Side chains at the interface of a nanobody and a release factor protein

The target was a bacterial peptide chain release factor domain-containing protein, possibly a single domain of it: MKFSIVTKLQALQERYEEVEAHLGDVEVISDQLRFRTLSREYAQLKDISLCFKQWNGLQEDIETAKKNARRSGNA

The starting binder was a nanobody of 121 residues: QVQLVESGGALVQPGGSLRLSCAASGFTFGLMFFRWYRQAPGKEREWVAGITPFRNTTSYEDSVEGRFTISRDDARNTVYLQMNSLKPEDTAVYYCAALPVSPDADNDLYWGQGTQVTVSS

Backbone model:
């Protein structure tokens, strides 16, 4: 995966930050349709970001478990 | 349900400093955009500052930029407004406001009850 799932998730993170910047603009709430559209996108991207963060956390836990197993064998 | 409680308002001399606190509960703190507003006697409530939940990006009304700093402490579910170089025109009731963001969000803000800041000689 080369241009891989990781690269795509990084692009979604950049979009998440862009949407957040728009929602932080005090003028955006004056257009209720635009606000709802951006809020929906923000919530969708946050769910993806949370899942990616959880996946990364599991990969780190696996690496820690591998290190502990090697230390039991005199790492 | 969202509850916001401001504290820290006081009488202070011109040039002084004050820190306001806003304790938030009843919703996931990290899913909320926070803002400070103020309302002086006989005037409309005006936006003062805002902070975003992911990047902690801050923004300010022109008249307070460089003097006020908004911040958040996610561990304590609290938003702050540090006010420096206070002027008589900063006299107002200060309100913490929260904008929760969800798939079904509307553009209504949740409001605290406010805290009085008075700047006078």
């Amino acid at each position: 995966m080369k241009f891989s799932i990781v690269t795509k998730l990084q692009a979604l993170q950049e979009r998440y930050e862009e949407v957040e910047a728009h929602l932080g603009d005090v003028e955006v709430i004056s257009d209720q349709l635009r606000f709802r559209t951006l809020s929906r996108e923000y919530a969708q991207l946050k769910d993806i970001s949370l899942c990616f963060k959880q996946w990364n956390g599991l990969q780190e836990d696996i690496e820690t478990a591998k290190k502990n197993a090697r230390r039991s064998g005199n790492a | 349900q969202v509850q916001l409680v401001e504290s820290g308002g006081a009488l202070v001399q011109p040039g002084g400093s004050l820190r306001l606190s806003c304790a938030a509960s009843g919703f996931t703190f990290g899913l909320m955009f926070f803002r400070w507003y103020r309302q002086a006697p006989g005037k409309e409530r005006e936006w003062v500052a805002g902070i975003t939940p992911f990047r902690n990006t801050t923004s300010y009304e022109d008249s307070v930029e460089g003097r006020f700093t908004i911040s958040r402490d996610d561990a304590r579910n609290t938003v702050y407004l540090q006010m420096n170089s206070l002027k008589p025109e900063d006299t107002a009731v200060y309100y913490c406001a929260a904008l929760p963001v969800s798939p079904d969000a509307d553009n209504d803000l949740y409001w605290g009850q406010g805290t009085q800041v008075t700047v006078s000689s």

The site was largely helical. The nanobody's CDR2 loop faced Y16 and the acidic E17 and E20 of the target. CDR1 lay against target L23, G24, Y42 and K46 and, together with framework residue W47, met V26 in a target loop. CDR3 covered a stretch of the target from I29 through F35 to A43. Residues are numbered sequentially along each chain, with no antibody scheme.

All structures and binding outcomes here were computed, and none has been tested by experiment. Each round made two substitutions in the running best, which at first was the starting design.

Round 1 made F54→L in CDR2 and D106→M in CDR3. The phenylalanine had rested on target Y16 and E17, while the aspartate only grazed target F35. Predicted affinity was much higher, and both substitutions were carried forward. L54 kept those contacts and a backbone hydrogen bond to target E20, against which it now also packed. M106 brushed target Q32 and F35, and binder R35 gained hydrogen bonds to the backbone of target D25 and V26. Removing a charge beside an aromatic ring may have helped, though neither substitution was tested alone.

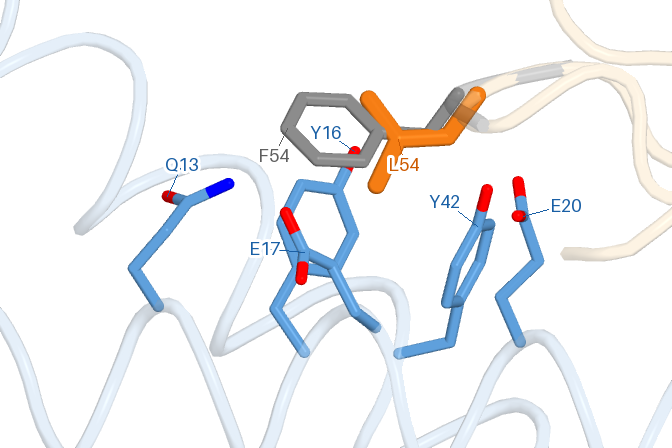
F54→L near target Y16, E17 and E20, with the old side chain gray, the new one orange and target residues blue. Dashes in these pictures mark polar contacts in a single prediction; the discussion ignores those that don't recur across predictions.

Round 2 changed CDR3 with L99→W and D104→S. The leucine had packed against target I29 and F35, and the aspartate had no lasting contact. The variant was a far poorer predicted binder and was dropped. It could not be placed reliably on the target, so there were no new contacts to read. Tryptophan may have been too bulky for the space leucine filled.

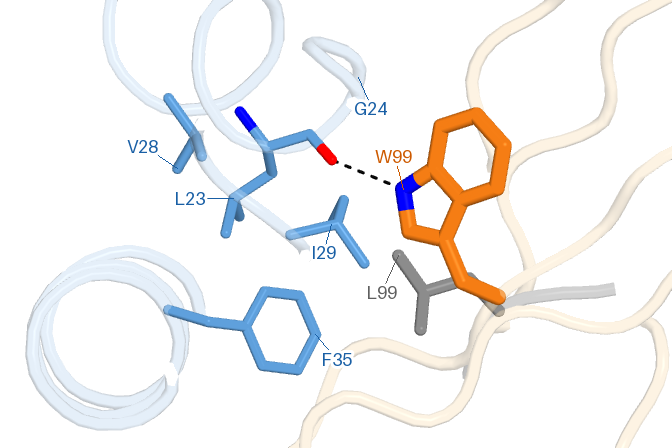
L99→W beside target L23, I29 and F35.

Round 3 paired T52→I in CDR2 with P100→S in CDR3. The threonine had hydrogen-bonded to target E20, and the proline lightly touched target F35. Predicted binding was greatly reduced, with no dependable structure of the complex. Isoleucine has no hydroxyl to offer a carboxylate, and losing proline could have loosened the loop.

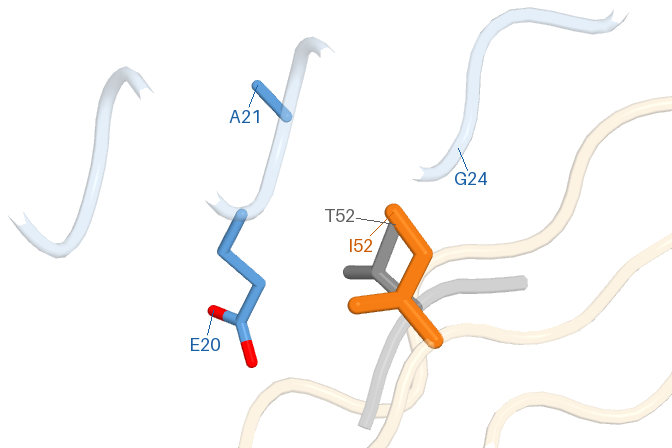
T52→I with target E20, A21 and G24.

In round 4, S59→D replaced a CDR2 serine that skimmed target G24, and A105→W replaced a CDR3 alanine lying against target F35. The pair was predicted to be severely damaging. The binding geometry was uncertain, but a large ring may not fit where a methyl group sat, and aspartate added negative charge on the side facing the target's glutamates.

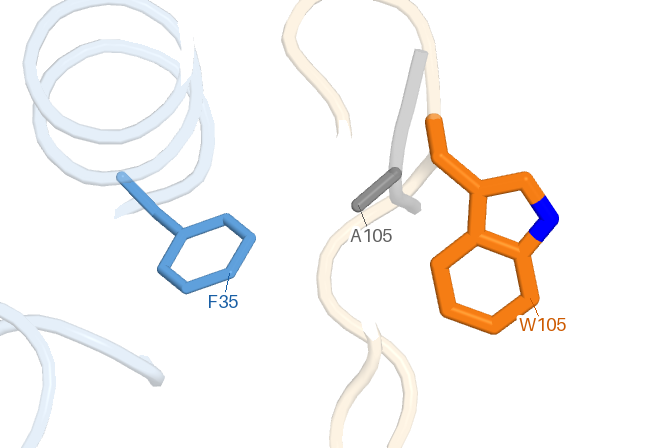
A105→W next to target F35.

Round 5 tried L99→N and A105→R in CDR3. Both old residues had touched target F35, and the leucine also met target I29. Predicted affinity was much lower, and no clear binding mode emerged. An amide and a charged group would probably be costly to bury against this nonpolar patch.

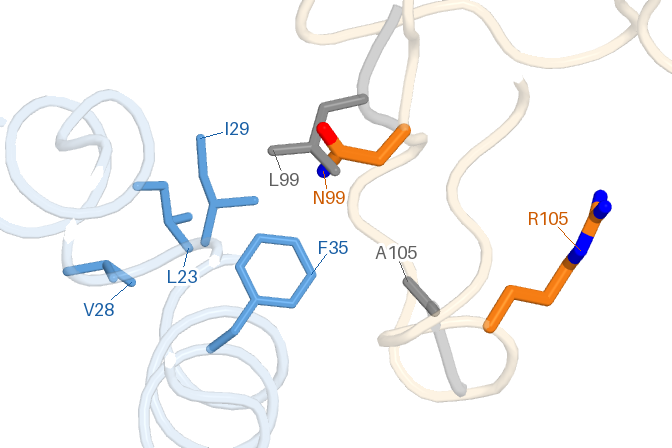
L99→N and A105→R around target I29 and F35.

Round 6 combined L54→F in CDR2 with S102→V in CDR3. The leucine had contacted target Y16, E17 and E20, while the serine just reached target S39. This made a much poorer predicted binder, with no trustworthy placement. The contacts do not explain the loss, although a branched valine might have altered the shape of CDR3.

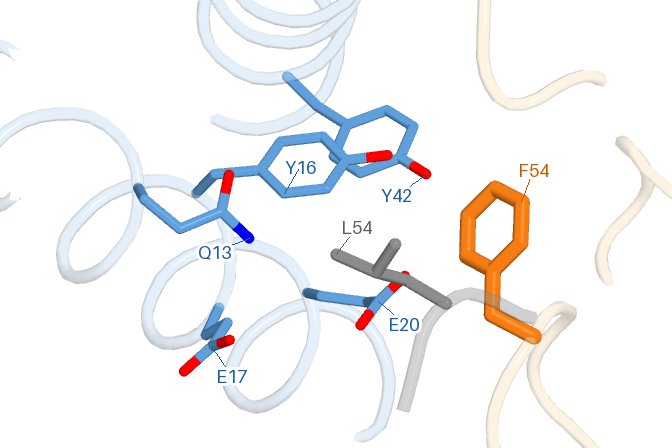
L54→F among target Y16, E17 and E20.

Round 7 made F33→I in CDR1 along with L54→F. The ring of F33 had lain across target E20, L23, G24 and Y42, and L54 against target Y16, E17 and E20. Predicted binding was sharply reduced, and the complex was left unresolved. Isoleucine plausibly could not cover the surface that a flat ring had spanned, though its effect was not isolated.

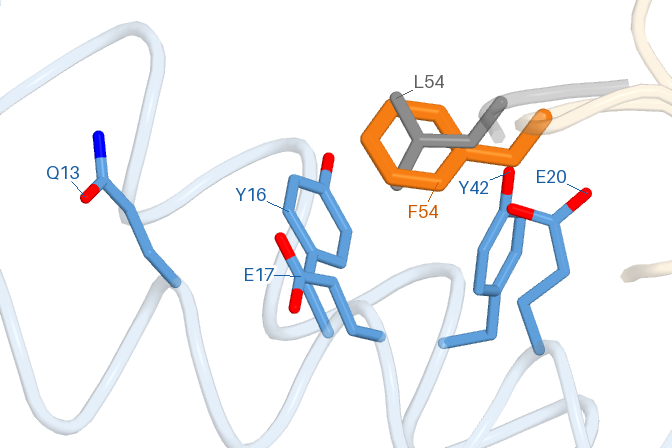
L54→F with target Q13, Y16, E17, E20 and Y42.

Round 8 introduced R55→K in CDR2 and N107→I in CDR3. The arginine had formed a salt bridge with target E17. The asparagine had hydrogen-bonded to the backbone of target I29 and nestled against I29, Q32 and F35. Predicted binding was about unchanged, so the running best stayed as it was. Lysine kept the salt bridge but no longer packed against target E20, and binder L54 lost its contact with target E17. Isoleucine kept the asparagine's neighbors without the hydrogen bond, perhaps compensating with nonpolar contact.

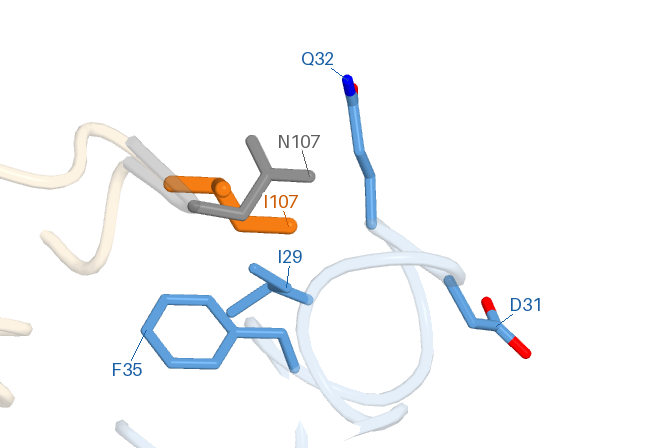
N107→I beside target I29, Q32 and F35.

Round 9 put L99→V and M106→Y into CDR3. The leucine had sat on target I29 and F35, with the methionine at the fringe of target Q32 and F35. The result was a far poorer predicted binder whose position was uncertain. Valine may have been too short to reach the patch, or tyrosine may have crowded its edge.

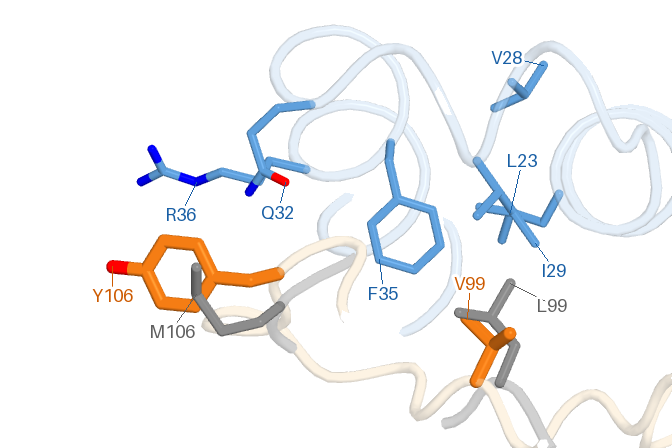
L99→V and M106→Y near target I29, Q32, F35 and R36.

Round 10 brought L31→Q in CDR1 and T52→H in CDR2. The leucine had leaned on target K46, and the threonine had hydrogen-bonded to target E20. Together they were predicted to be highly damaging, and no reliable complex was obtained. Histidine can donate a hydrogen bond, but its ring probably could not reproduce the geometry of a small hydroxyl.

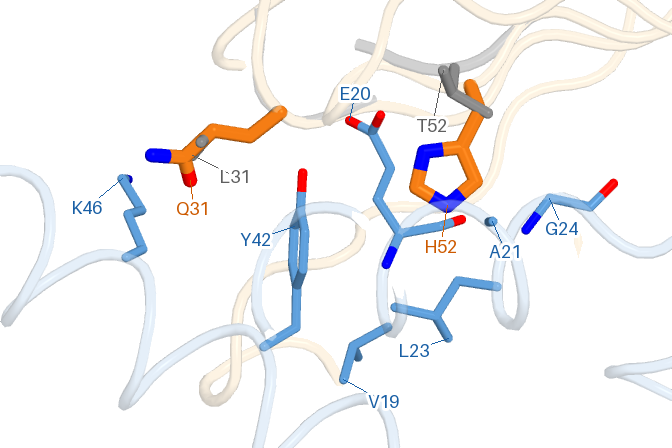
T52→H and L31→Q, laid onto the earlier design's pose, with target E20, G24 and K46.

In round 11, V101→L and L109→W enlarged two CDR3 side chains. The valine had fitted among target L23, F35, S39 and Y42, and the leucine against target I29. Predicted affinity was far lower, without a credible bound structure. Both positions remained hydrophobic, which suggests that size or shape was the problem at one or both.

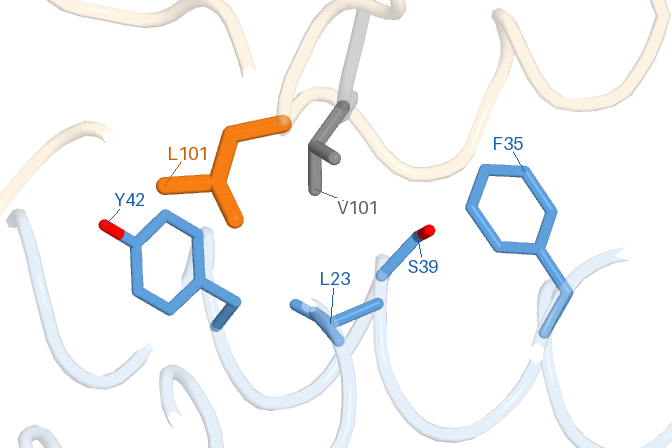
V101→L, overlaid on the earlier design's pose, among target L23, F35, S39 and Y42.

Round 12 altered CDR1 with L31→D and R35→V. The leucine had touched target K46, while the arginine hydrogen-bonded to the backbone of target D25 and V26. Predicted binding was heavily reduced, and the new contacts could not be determined. Valine's side chain cannot make those hydrogen bonds, a loss that may have outweighed any attraction between the aspartate and target K46.

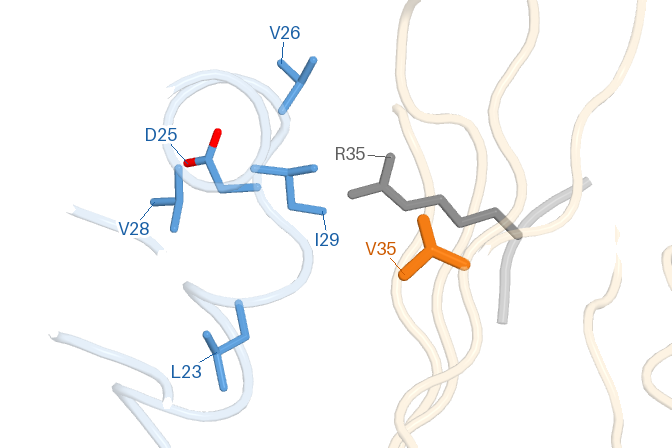
R35→V by target L23, D25 and V26.

Round 13 made S102→R and N107→Y in CDR3. The serine had grazed target S39, and the asparagine had bonded to the backbone of target I29 while touching I29, Q32 and F35. This variant was a poorer predicted binder and was not kept. Arginine made only glancing contact with target S39 and R40, while tyrosine retained target I29 and F35 but lost Q32 and the hydrogen bond. Losing that bond had been tolerated in round 8, so tyrosine's bulk or repulsion from target R40 seems a likelier cause.

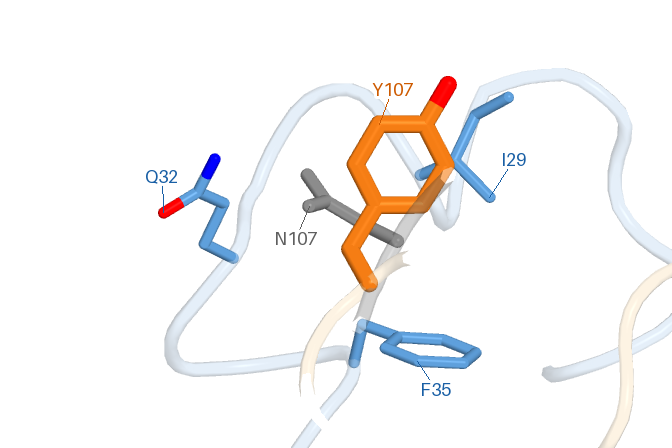
N107→Y with target I29, Q32 and F35.

Round 14 joined F33→L in CDR1 to M106→E in CDR3. The phenylalanine had covered target E20, L23, G24 and Y42, and the methionine had brushed target Q32 and F35. Predicted affinity was much lower, with no convincing placement. Leucine may have covered too little, and glutamate returned a negative charge to the vicinity of target F35.

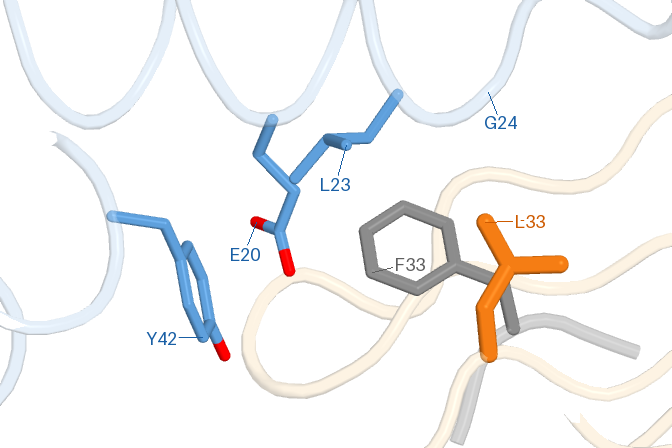
F33→L facing target E20, L23, G24 and Y42.

Round 15 combined L31→I in CDR1 with L54→F in CDR2. The first leucine had touched target K46, and the second target Y16, E17 and E20. Predicted binding was improved, and the variant became the running best. I31 still met target K46. F54 kept target Y16, E17 and the backbone hydrogen bond to E20, and its packing extended to target L50 and K53. The ring had not reached those two in the starting design, so the surrounding changes may have let it sit differently.

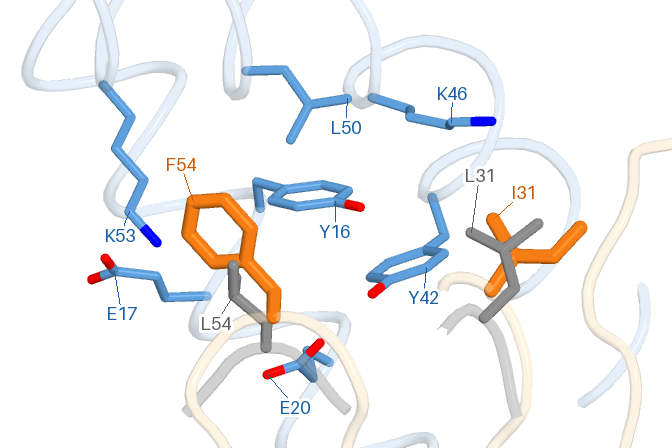
L54→F and L31→I with target Y16, E17, K46, L50 and K53.

Round 16 placed L99→A and N107→D in CDR3. Both old residues had contacted target I29 and F35, and the asparagine also met target Q32 and bonded to the I29 backbone. These substitutions were predicted to be strongly damaging, leaving the binding mode undefined. Alanine probably left a gap, and aspartate, unlike asparagine, cannot donate a side-chain hydrogen bond.

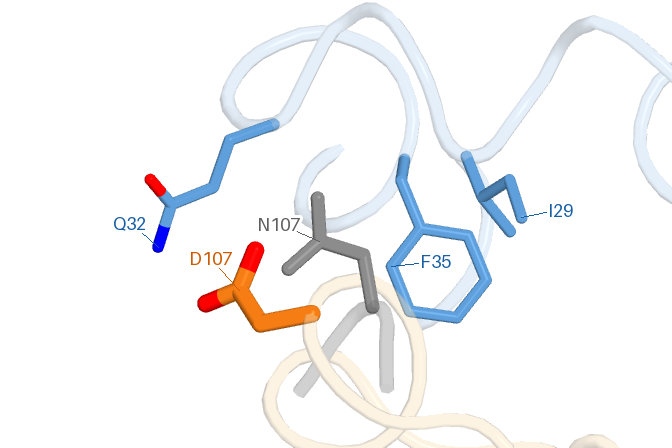
N107→D, laid onto the earlier design's pose, beside target I29, Q32 and F35.

Round 17 tried F54→L in CDR2 with L109→W in CDR3. The phenylalanine had rested on target Y16, E17, L50 and K53, and the leucine on target I29. The variant was a much poorer predicted binder and could not be positioned with confidence. Leucine at 54 had served in an earlier running best, whereas L109→W also figured in the loss of round 11, casting suspicion on the tryptophan without proving it responsible.

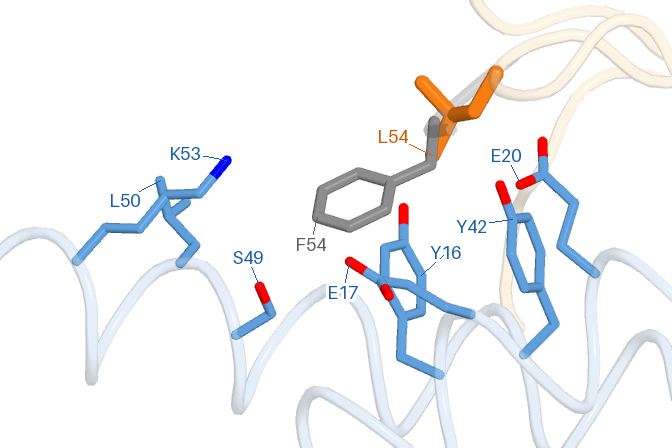
F54→L near target Y16, E17, L50 and K53.

In round 18, F33→T in CDR1 and F54→L in CDR2 replaced two aromatic rings. The first had spanned target E20, L23, G24 and Y42, and the second target Y16, E17, L50 and K53. Predicted binding was greatly reduced, with no dependable geometry. Shrinking both side chains likely gave up too much buried surface.

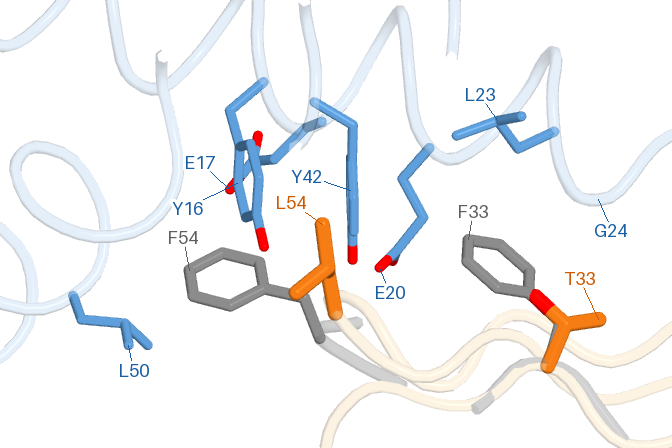
F54→L and F33→T, overlaid on the earlier design's pose, with target Y16, E20, L23 and Y42.

Round 19 made F33→E in CDR1 and S102→G in CDR3. The ring had lain on target E20, L23, G24 and Y42, while the serine skimmed target S39. Predicted affinity was far lower, and no reliable arrangement was found. Glutamate may have been repelled by target E20, and glycine could have made CDR3 too flexible.

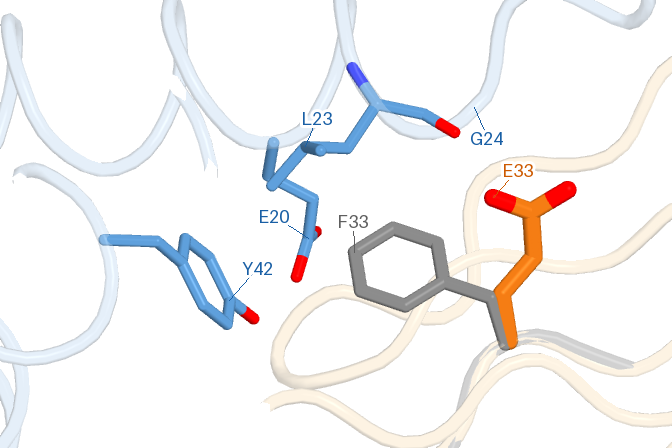
F33→E with target E20, L23, G24 and Y42.

The best design overall was the variant from round 15: QVQLVESGGALVQPGGSLRLSCAASGFTFGIMFFRWYRQAPGKEREWVAGITPFRNTTSYEDSVEGRFTISRDDARNTVYLQMNSLKPEDTAVYYCAALPVSPDAMNDLYWGQGTQVTVSS

It differed from the start only by L31→I and D106→M, since position 54 had returned to phenylalanine. It was a far better predicted binder than the start, and its modelled interface was moderately confident.

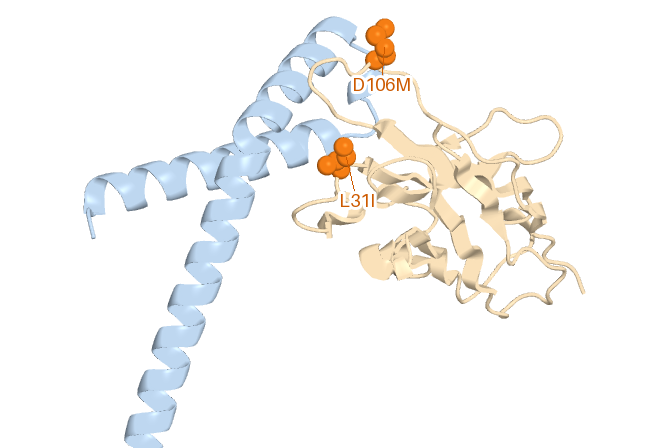
The whole final complex, with the target pale blue, the binder pale orange and the side chains from L31→I and D106→M as orange spheres.

Because substitutions came in pairs, the preferences of single positions are inferences. In CDR1, the predictions favor phenylalanine at 33, lying across target L23, G24 and Y42, as every variant that replaced it fared much worse. They also favor arginine at 35 to hydrogen-bond with the backbone of the target's loop, and an aliphatic residue such as isoleucine at 31. In CDR2, they favor a small hydroxyl at 52 for target E20, a hydrophobic residue at 54 against target Y16, and arginine or lysine at 55 for target E17. The choice between phenylalanine and leucine at 54 appears to depend on the rest of the binder.

In CDR3, the predictions favor closely fitted nonpolar side chains around target I29 and F35: leucine at 99 and 109, valine at 101 and alanine at 105. Methionine is favored over an acid at 106, and position 107 accepts asparagine or isoleucine. They argue against tryptophan in this cluster, against shortening L99, and against placing a charge next to target F35.